# Editing a minibinder against a bacterial phospholipase/carboxylesterase/thioesterase domain-containing protein

Target, from Bacteria candidate phyla: MASDFPTKKGIHKMTLTLENENMMRYAIYIPKSYSPERAVPLIIALHYGGRVTPYYGKAFLEILIEPALKDLSAIIVAPDCPAGRWDNPKSESAVIQLLDNIKNHYAIDDKKVVLTGFSMGGIGTWYIAARHPELFSAAIPISATASTEDISMIKDIPLYVIHSKDDEVIPYKPVQAIVEQLKSREYPVEIIILNDITHYETYRFVGPLKKAIPWLKKIWER

Starting binder: SEAEALARLVMELRRQESDEIRAAFVAFVRRMGDSIPYREVVKAVTDEYARRLGLGDSPADRADDNAFKIFITNSYYRAQLEAAQ

Computed backbone of the complex, before any changes:
């Protein structure tokens, strides 16, 4: 019998019926050691922009998020963007519905929920984390900027920001300035500045993202 | 060129699921090996994409161009990994 909510290790194609009756595709990574008797961390991963083909989030999960973060032994979900961009109320609502659905069907440690994303998904990471300080223990926006509204709203969620100096689409200096502004408020934020990596080389972010694992573990030990 | 032929194939397949596009890249990589540097393939594919769609400098066109570059760059990398199996 095929399960609607797989527990076998690996990456599975899934769908979620949203409250508006639309179907949202997502990929789920089940860690090797997953057992319903032991709560695990949850990572929600928001893909870069572009024409959203079926399971676009799965491709993102496979190229960056799973290879970087698999050692966390977390469940990882990567939805297809339902509304063109992640930084809007419709996409925000869909991410929250996905989060709730996963918590209802898997043993998730509510104190270890992480939001991450790249480019458009990193912009979405800022947007959603700023509006839901109670839902996430950490946020990791990659190759992305935040709006002035996001900066004014963000609270309680530690941030791990990753950006390349050589990003030709989203310049790093404004992102660095945002982080400096947050640090001046004593906000818990780290920024990792990379060199020689273009905006388009998403796979080259695997190593840098993997280095967030010790940082996450420190956050979770608090 | 082989890279331009691949670009046309990818554009034909893009409306389909990404698995079909990935399979096309794997087949291409297995056939070509390292005979063409990947940056030349990516450039040729992205230039062909922009030319065929008539992409200009509007914010929407730039966003579409950037997303396609991300897709192609990462698809080629994945194809190289799969072809090495």
């Amino acid at each position: 019998m095929a399960s609607d909510f797989p527990t076998k290790k690996g990456i599975h194609k899934m769908t979620l019926t949203l409250e508006n009756e639309n179907m949202m595709r997502y990929a789920i990574y089940i860690p090797k050691s997953y057992s319903p008797e032991r709560a695990v961390p949850l990572i929600i991963a928001l893909h870069y922009g572009g024409r959203v083909t079926p399971y676009y989030g799965k491709a993102f999960l496979e190229i960056l998020i799973e290879p970087a973060l698999k050692d966390l032994s977390a469940i990882i979900v990567a939805p297809d963007c339902p509304a063109g961009r992640w930084d809007n109320p419709k996409s925000e609502s869909a991410v929250i519905q996905l989060l709730d659905n996963i918590k209802n069907h898997y043993a998730i440690d509510d104190k270890k929920v992480v939001l991450t994303g790249f480019s458009m998904g990193g912009i979405g990471t800022w947007y959603i984390a700023a509006r839901h300080p109670e839902l996430f223990s950490a946020a990791i926006p990659i190759s992305a900027t935040a709006s002035t509204e996001d900066i004014s709203m963000i609270k309680d969620i530690p941030l791990y920001v990753i950006h390349s100096k050589d990003d030709e689409v989203i310049p790093y200096k404004p992102v660095q300035a945002i982080v400096e502004q947050l640090k001046s408020r004593e906000y818990p934020v780290e920024i990792i500045i990379l060199n020689d990596i273009t905006h388009y080389e998403t796979y080259r972010f695997v190593g840098p993202l993997k280095k967030a694992i010790p940082w996450l573990k420190k956050i979770w030990e608090r | 060129s082989e890279a331009e032929a691949l670009a046309r194939l990818v554009m034909e397949l893009r409306r389909q699921e990404s698995d079909e596009i990935r399979a096309a890249f794997v087949a291409f990589v297995r056939r070509m090996g390292d005979s063409i540097p990947y940056r030349e393939v990516v450039k040729a594919v992205t230039d062909e994409y922009a030319r065929r769609l008539g992409l200009g400098d509007s914010p929407a066109d730039r966003a579409d161009d950037n997303a396609f570059k991300i897709f192609i760059t990462n698809s080629y990398y994945r194809a190289q990994l799969e072809a090495a199996q």

Every structure and binding outcome here is a computational prediction, not a measurement.

## 1. Arg14→Val and Asn74→Tyr

Relative to the starting binder, our first template, Arg14→Val with Asn74→Tyr is predicted to leave complex formation about unchanged. Arg14, in helix 1, sits near the target's like-charged Arg51. Asn74, in helix 4, packs against target Ile63 and hydrogen-bonds to Thr202 and the Tyr203 backbone. Neither replacement keeps a steady contact, so relieved repulsion may offset lost bonds. The template stays.

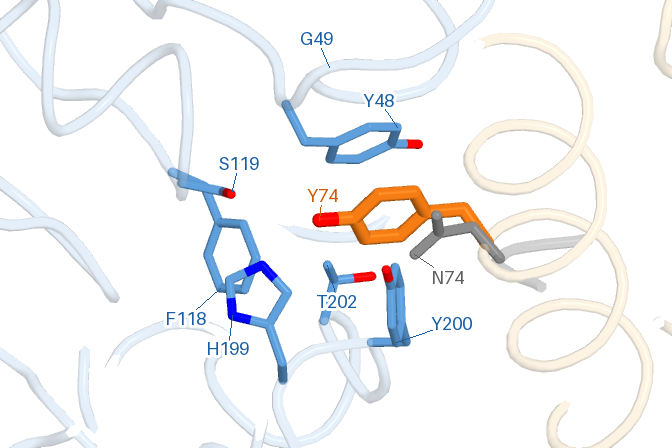
Asn74→Tyr near target Tyr200 and Thr202, with the old binder overlaid on the new pose (old side chain gray, new orange, target blue). Each close-up shows one of several predicted models, with close polar atoms joined by dashes; a bond that most other predictions lack is treated as absent in the text.

## 2. Leu9→Glu

Introduced into this binder, Leu9→Glu greatly improves predicted binding. Neither side chain at this helix 1 position steadily touches the target, so the effect is presumably indirect. Elsewhere, binder Ser18 gains a hydrogen bond to target Thr53, and binder Asp19 pairs with Lys58, though it also nears the like-charged Glu62. Binder Arg39 loses its unfavorable proximity to target Arg204. This candidate becomes the template.

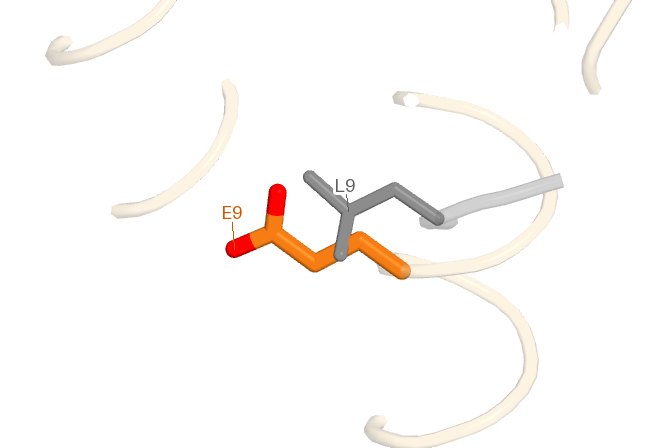
Leu9→Glu, with no target residue close enough to draw.

## 3. Glu17→Lys and Lys69→Arg

If Glu17→Lys and Lys69→Arg are introduced, binding is expected to weaken sharply. Glu17, in a binder loop, forms a salt bridge with target Lys13 and rests against Pro54 and Tyr55. Lys69, in helix 4, lies against target Tyr200. The candidate cannot be placed reliably on the target. Charge reversal beside Lys13 is a plausible cause, but the edits are not separated. Both are dropped.

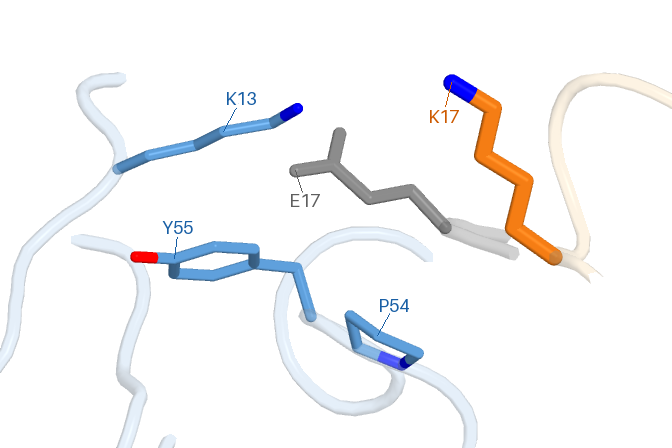
Glu17→Lys beside target Lys13, Pro54 and Tyr55.

## 4. Glu17→Ile

In the Glu17→Ile variant, predicted recognition of the target is far poorer than in the template. Again, no trustworthy pose emerges. Isoleucine cannot pair with target Lys13, which suggests that losing the acid is costly even without adding a positive charge. Glu17 stays.

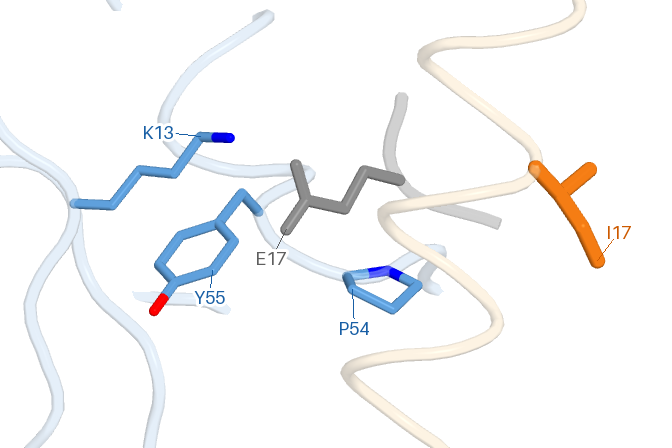
Glu17→Ile, overlaid on the template's pose beside target Lys13, Pro54 and Tyr55.

## 5. Glu17→Leu

Relative to the template, Glu17→Leu strongly disfavors the modelled complex, whose arrangement is also uncertain. Leucine is closer to glutamate in shape than isoleucine is, yet hydrophobic bulk beside target Pro54 and Tyr55 apparently cannot replace the salt bridge. The edit is discarded.

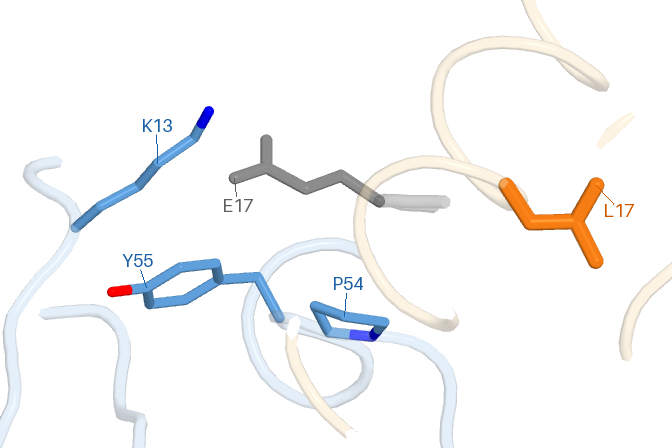
Leu17 from the Glu17→Leu variant, laid onto the template's pose near target Lys13, Pro54 and Tyr55.

## 6. Asp19→Gln and Ile70→Val

Together, Asp19→Gln and Ile70→Val severely impair predicted binding. In helix 2, neutral Gln19 gives up the salt bridge to target Lys58 and finds no steady replacement. In helix 4, Ile70 nestles against target Tyr48, His199 and Tyr200, while the shorter valine misses His199. Either loss could matter, and neither edit is kept.

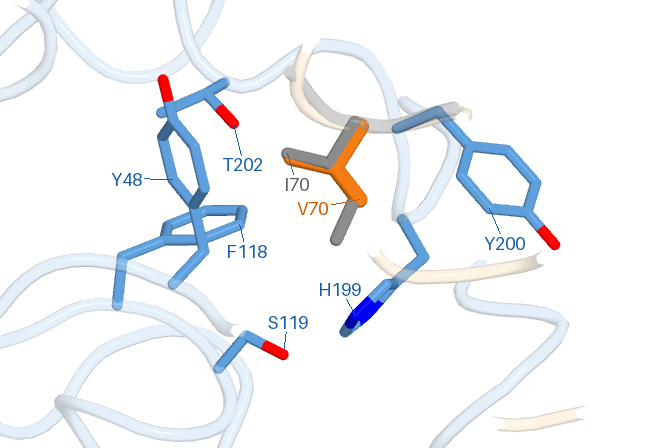
Ile70→Val among target residues including Tyr48, His199 and Tyr200.

## 7. Ile70→Leu

With Ile70→Leu, binding is expected to weaken. Leucine keeps target Tyr48 and Tyr200 but trades His199 for Phe118. Since the two side chains have the same size and differ in branching, this aromatic pocket seems to select for shape as well as hydrophobicity. Ile70 remains.

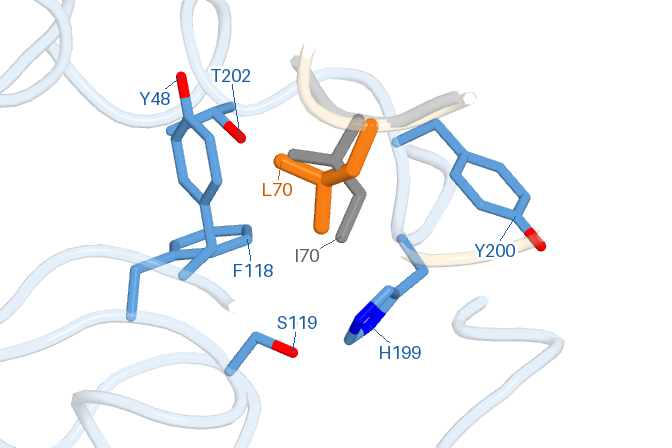
Ile70→Leu near target Tyr48, Phe118, His199 and Tyr200.

## 8. Tyr49→Lys and Asp64→Glu

The variant carrying Tyr49→Lys and Asp64→Glu shows poorer predicted recognition than the template. Both original residues hold target Arg51: Tyr49, in helix 3, through packing and a hydrogen bond, and Asp64, in helix 4, through a salt bridge. Neither replacement engages it steadily, and binder Leu53 lets go too. Lysine may be repelled by the arginine, though this pair cannot establish that. The template is unchanged.

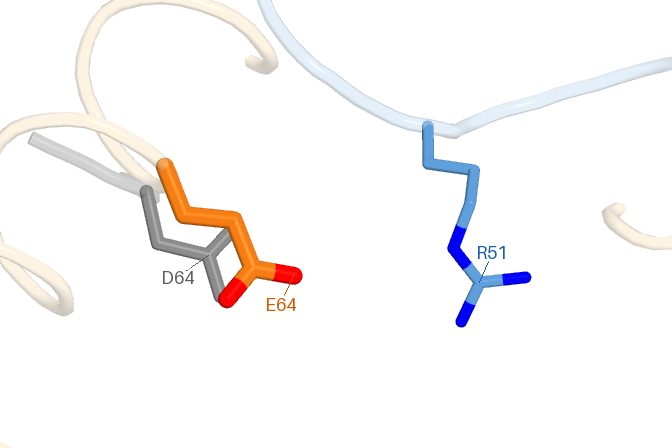
Asp64→Glu beside target Arg51.

## 9. Phe71→Arg

Compared with the template, Phe71→Arg is predicted to strongly favor complex formation. Phe71, in helix 4, packs against target Tyr48 and Tyr56, whereas arginine only grazes these and Thr53. The binder's hydrogen bond to Thr53 passes from Ser18 to a backbone-mediated one from Gln16, and binder Arg22 no longer sits near the like-charged Lys58. A flexible, polar side chain may let the neighboring loop settle better, but the contacts do not fully explain the gain. This becomes the template.

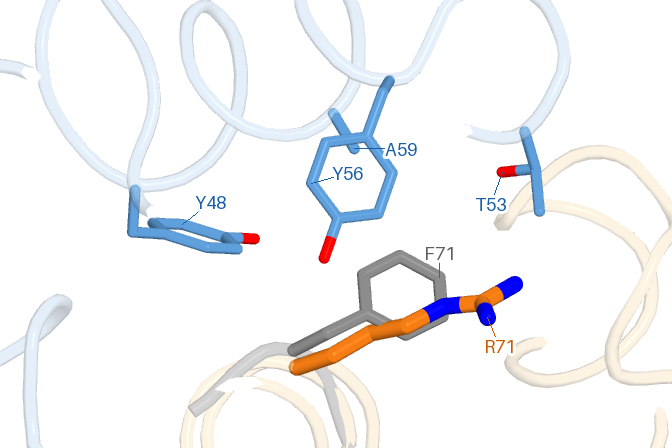
Phe71→Arg near target Tyr48, Thr53, Tyr56 and Ala59.

## 10. Asp64→Glu

Introduced alone, Asp64→Glu has little effect on predicted binding. The longer acid keeps the salt bridge to target Arg51 and adds packing against it, while binder Tyr49 loses its hydrogen bond to Arg51 and Asp19 its pairing with Lys58. This points toward Tyr49→Lys as the problem in candidate 8, although the template has since changed. Asp64 stays.

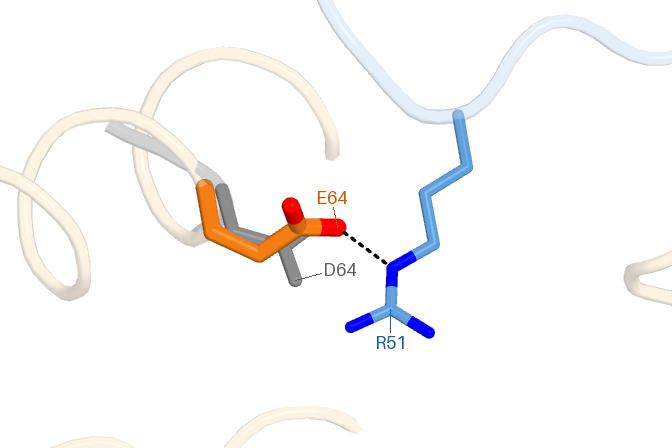
Asp64→Glu next to target Arg51.

## 11. Tyr38→Thr

If Tyr38→Thr is introduced, computed binding falls steeply. Tyr38, in helix 3, only brushes target Glu201 and Tyr203, and threonine brushes just Tyr203. The binder shifts, however, and its Gln16 and Glu17 lose their hold on target Thr53, Lys13 and Pro54. The large ring may support the binder's shape or orientation more than its light contacts suggest. Tyr38 is retained.

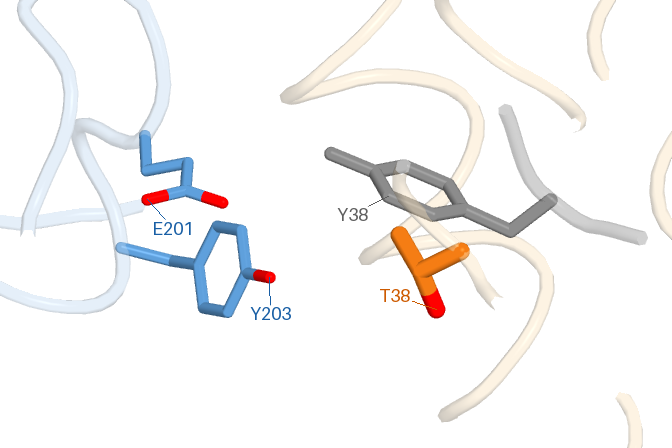
Tyr38→Thr near target Glu201 and Tyr203.

## 12. Asp64→Glu and Gln85→Arg

In the variant combining Asp64→Glu and Gln85→Arg, modelled recognition is far poorer. Glu64 still pairs with target Arg51, and binder Tyr49 again loses its hydrogen bond. Position 85, the binder's C-terminus, makes no steady contact either way. Because Asp64→Glu alone is roughly neutral on this template, Arg85 or the combination appears responsible, for reasons the contacts do not reveal. Neither edit is kept.

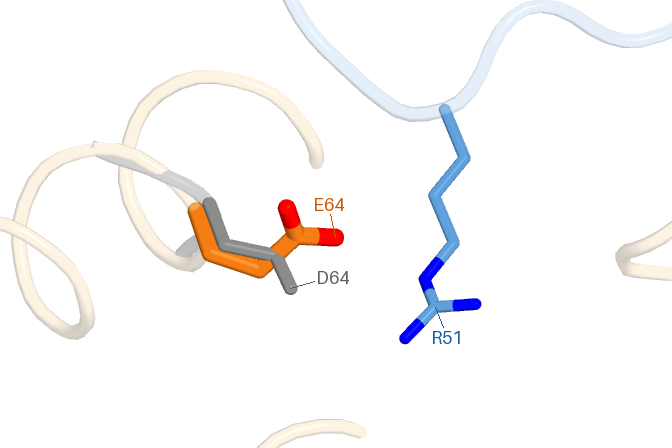
Asp64→Glu with target Arg51 alongside.

## 13. Glu17→Asp and Tyr77→Arg

Relative to the template, Glu17→Asp with Tyr77→Arg is predicted to strongly disfavor complex formation. Aspartate preserves the salt bridge to target Lys13 but loses the packing against Pro54. In helix 4, Arg77 still lies against target Tyr203, with a charged group replacing the aromatic ring. Shorter reach at 17 or a poorer partner for Tyr203 could each contribute. The template stands.

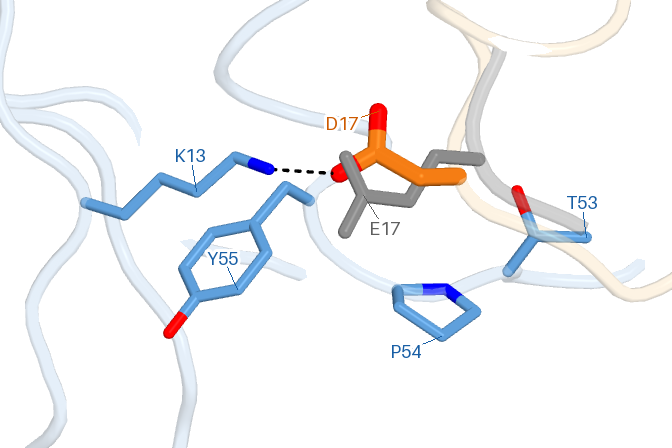
Glu17→Asp near target Lys13, Thr53, Pro54 and Tyr55.

## 14. Arg39→Ser and Ala60→Ser

Introduced together, Arg39→Ser and Ala60→Ser improve predicted binding. Arg39, in helix 3, pairs with target Glu201 in the starting design but has no steady partner in the current template. Ala60, in helix 4, has none either, nor do the serines. The contacts leave the gain unexplained, and neither edit can take sole credit. Both enter the template.

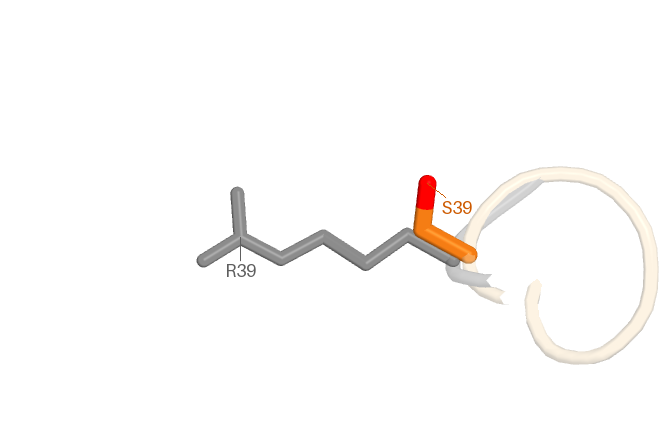
Arg39→Ser, with no target residue within drawing range.

## 15. Ile70→Gln

With Ile70→Gln, binding is expected to weaken greatly. Glutamine keeps target Tyr48 and Tyr200 and adds a hydrogen bond to Thr202, but loses His199, as valine and leucine do. Binder Ala67, Thr73 and Asn74 also lose contacts with target Gly49 or Tyr200. The new bond seems poor compensation for a snug nonpolar fit, and Ile70 stays.

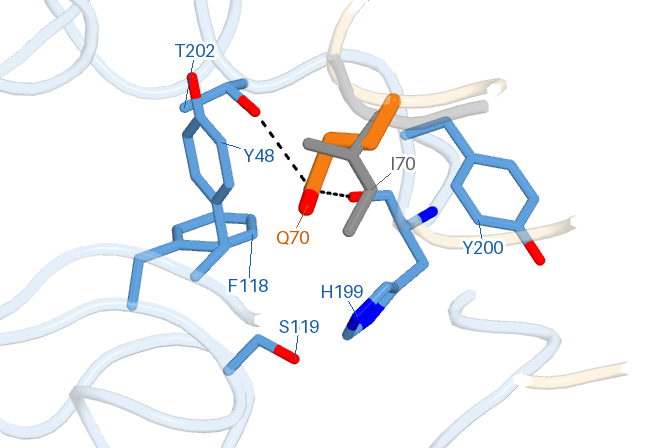
Ile70→Gln near target Tyr48, His199, Tyr200 and Thr202.

## What the predictions favor

The best design is candidate 14, carrying Leu9→Glu, Arg39→Ser, Ala60→Ser and Phe71→Arg. Its modelled interface is confident, and its predicted binding far exceeds that of the starting binder.

Final binder: SEAEALAREVMELRRQESDEIRAAFVAFVRRMGDSIPYSEVVKAVTDEYARRLGLGDSPSDRADDNAFKIRITNSYYRAQLEAAQ

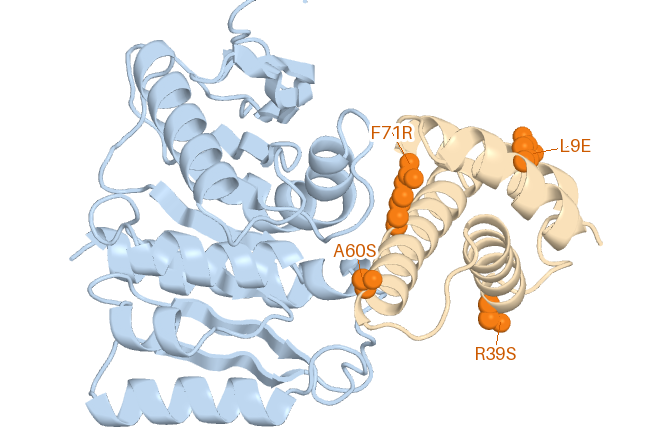
The final complex, with the target pale blue, the binder pale orange and the changed side chains as orange spheres.

Binder helix 4 carries much of the interface. The predictions favor isoleucine at 70, fitted against target Tyr48, His199 and Tyr200, and arginine over phenylalanine at 71, where it ends up hydrogen-bonded to Thr53. Binder Asn66, Lys69 and Thr73 flank target Tyr200, Tyr77 meets Tyr203, and Arg78 pairs with Glu62. Binder Asn74 hydrogen-bonds around target Thr202, though an early paired edit replaces it without net cost.

The target's positive charges appear to want acidic partners: binder Glu17 for Lys13, Asp19 for Lys58, and either acid at 64 for Arg51, supported by Tyr49. Away from direct contact, the predictions favor Glu9 and the serine pair at 39 and 60.

They argue against hydrophobic residues at binder position 17, leucine or glutamine at 70, and shrinking Tyr38 to threonine. Lysine at 17 or 49 and arginine at 77 or 85 also warrant caution, though each appears only alongside another edit.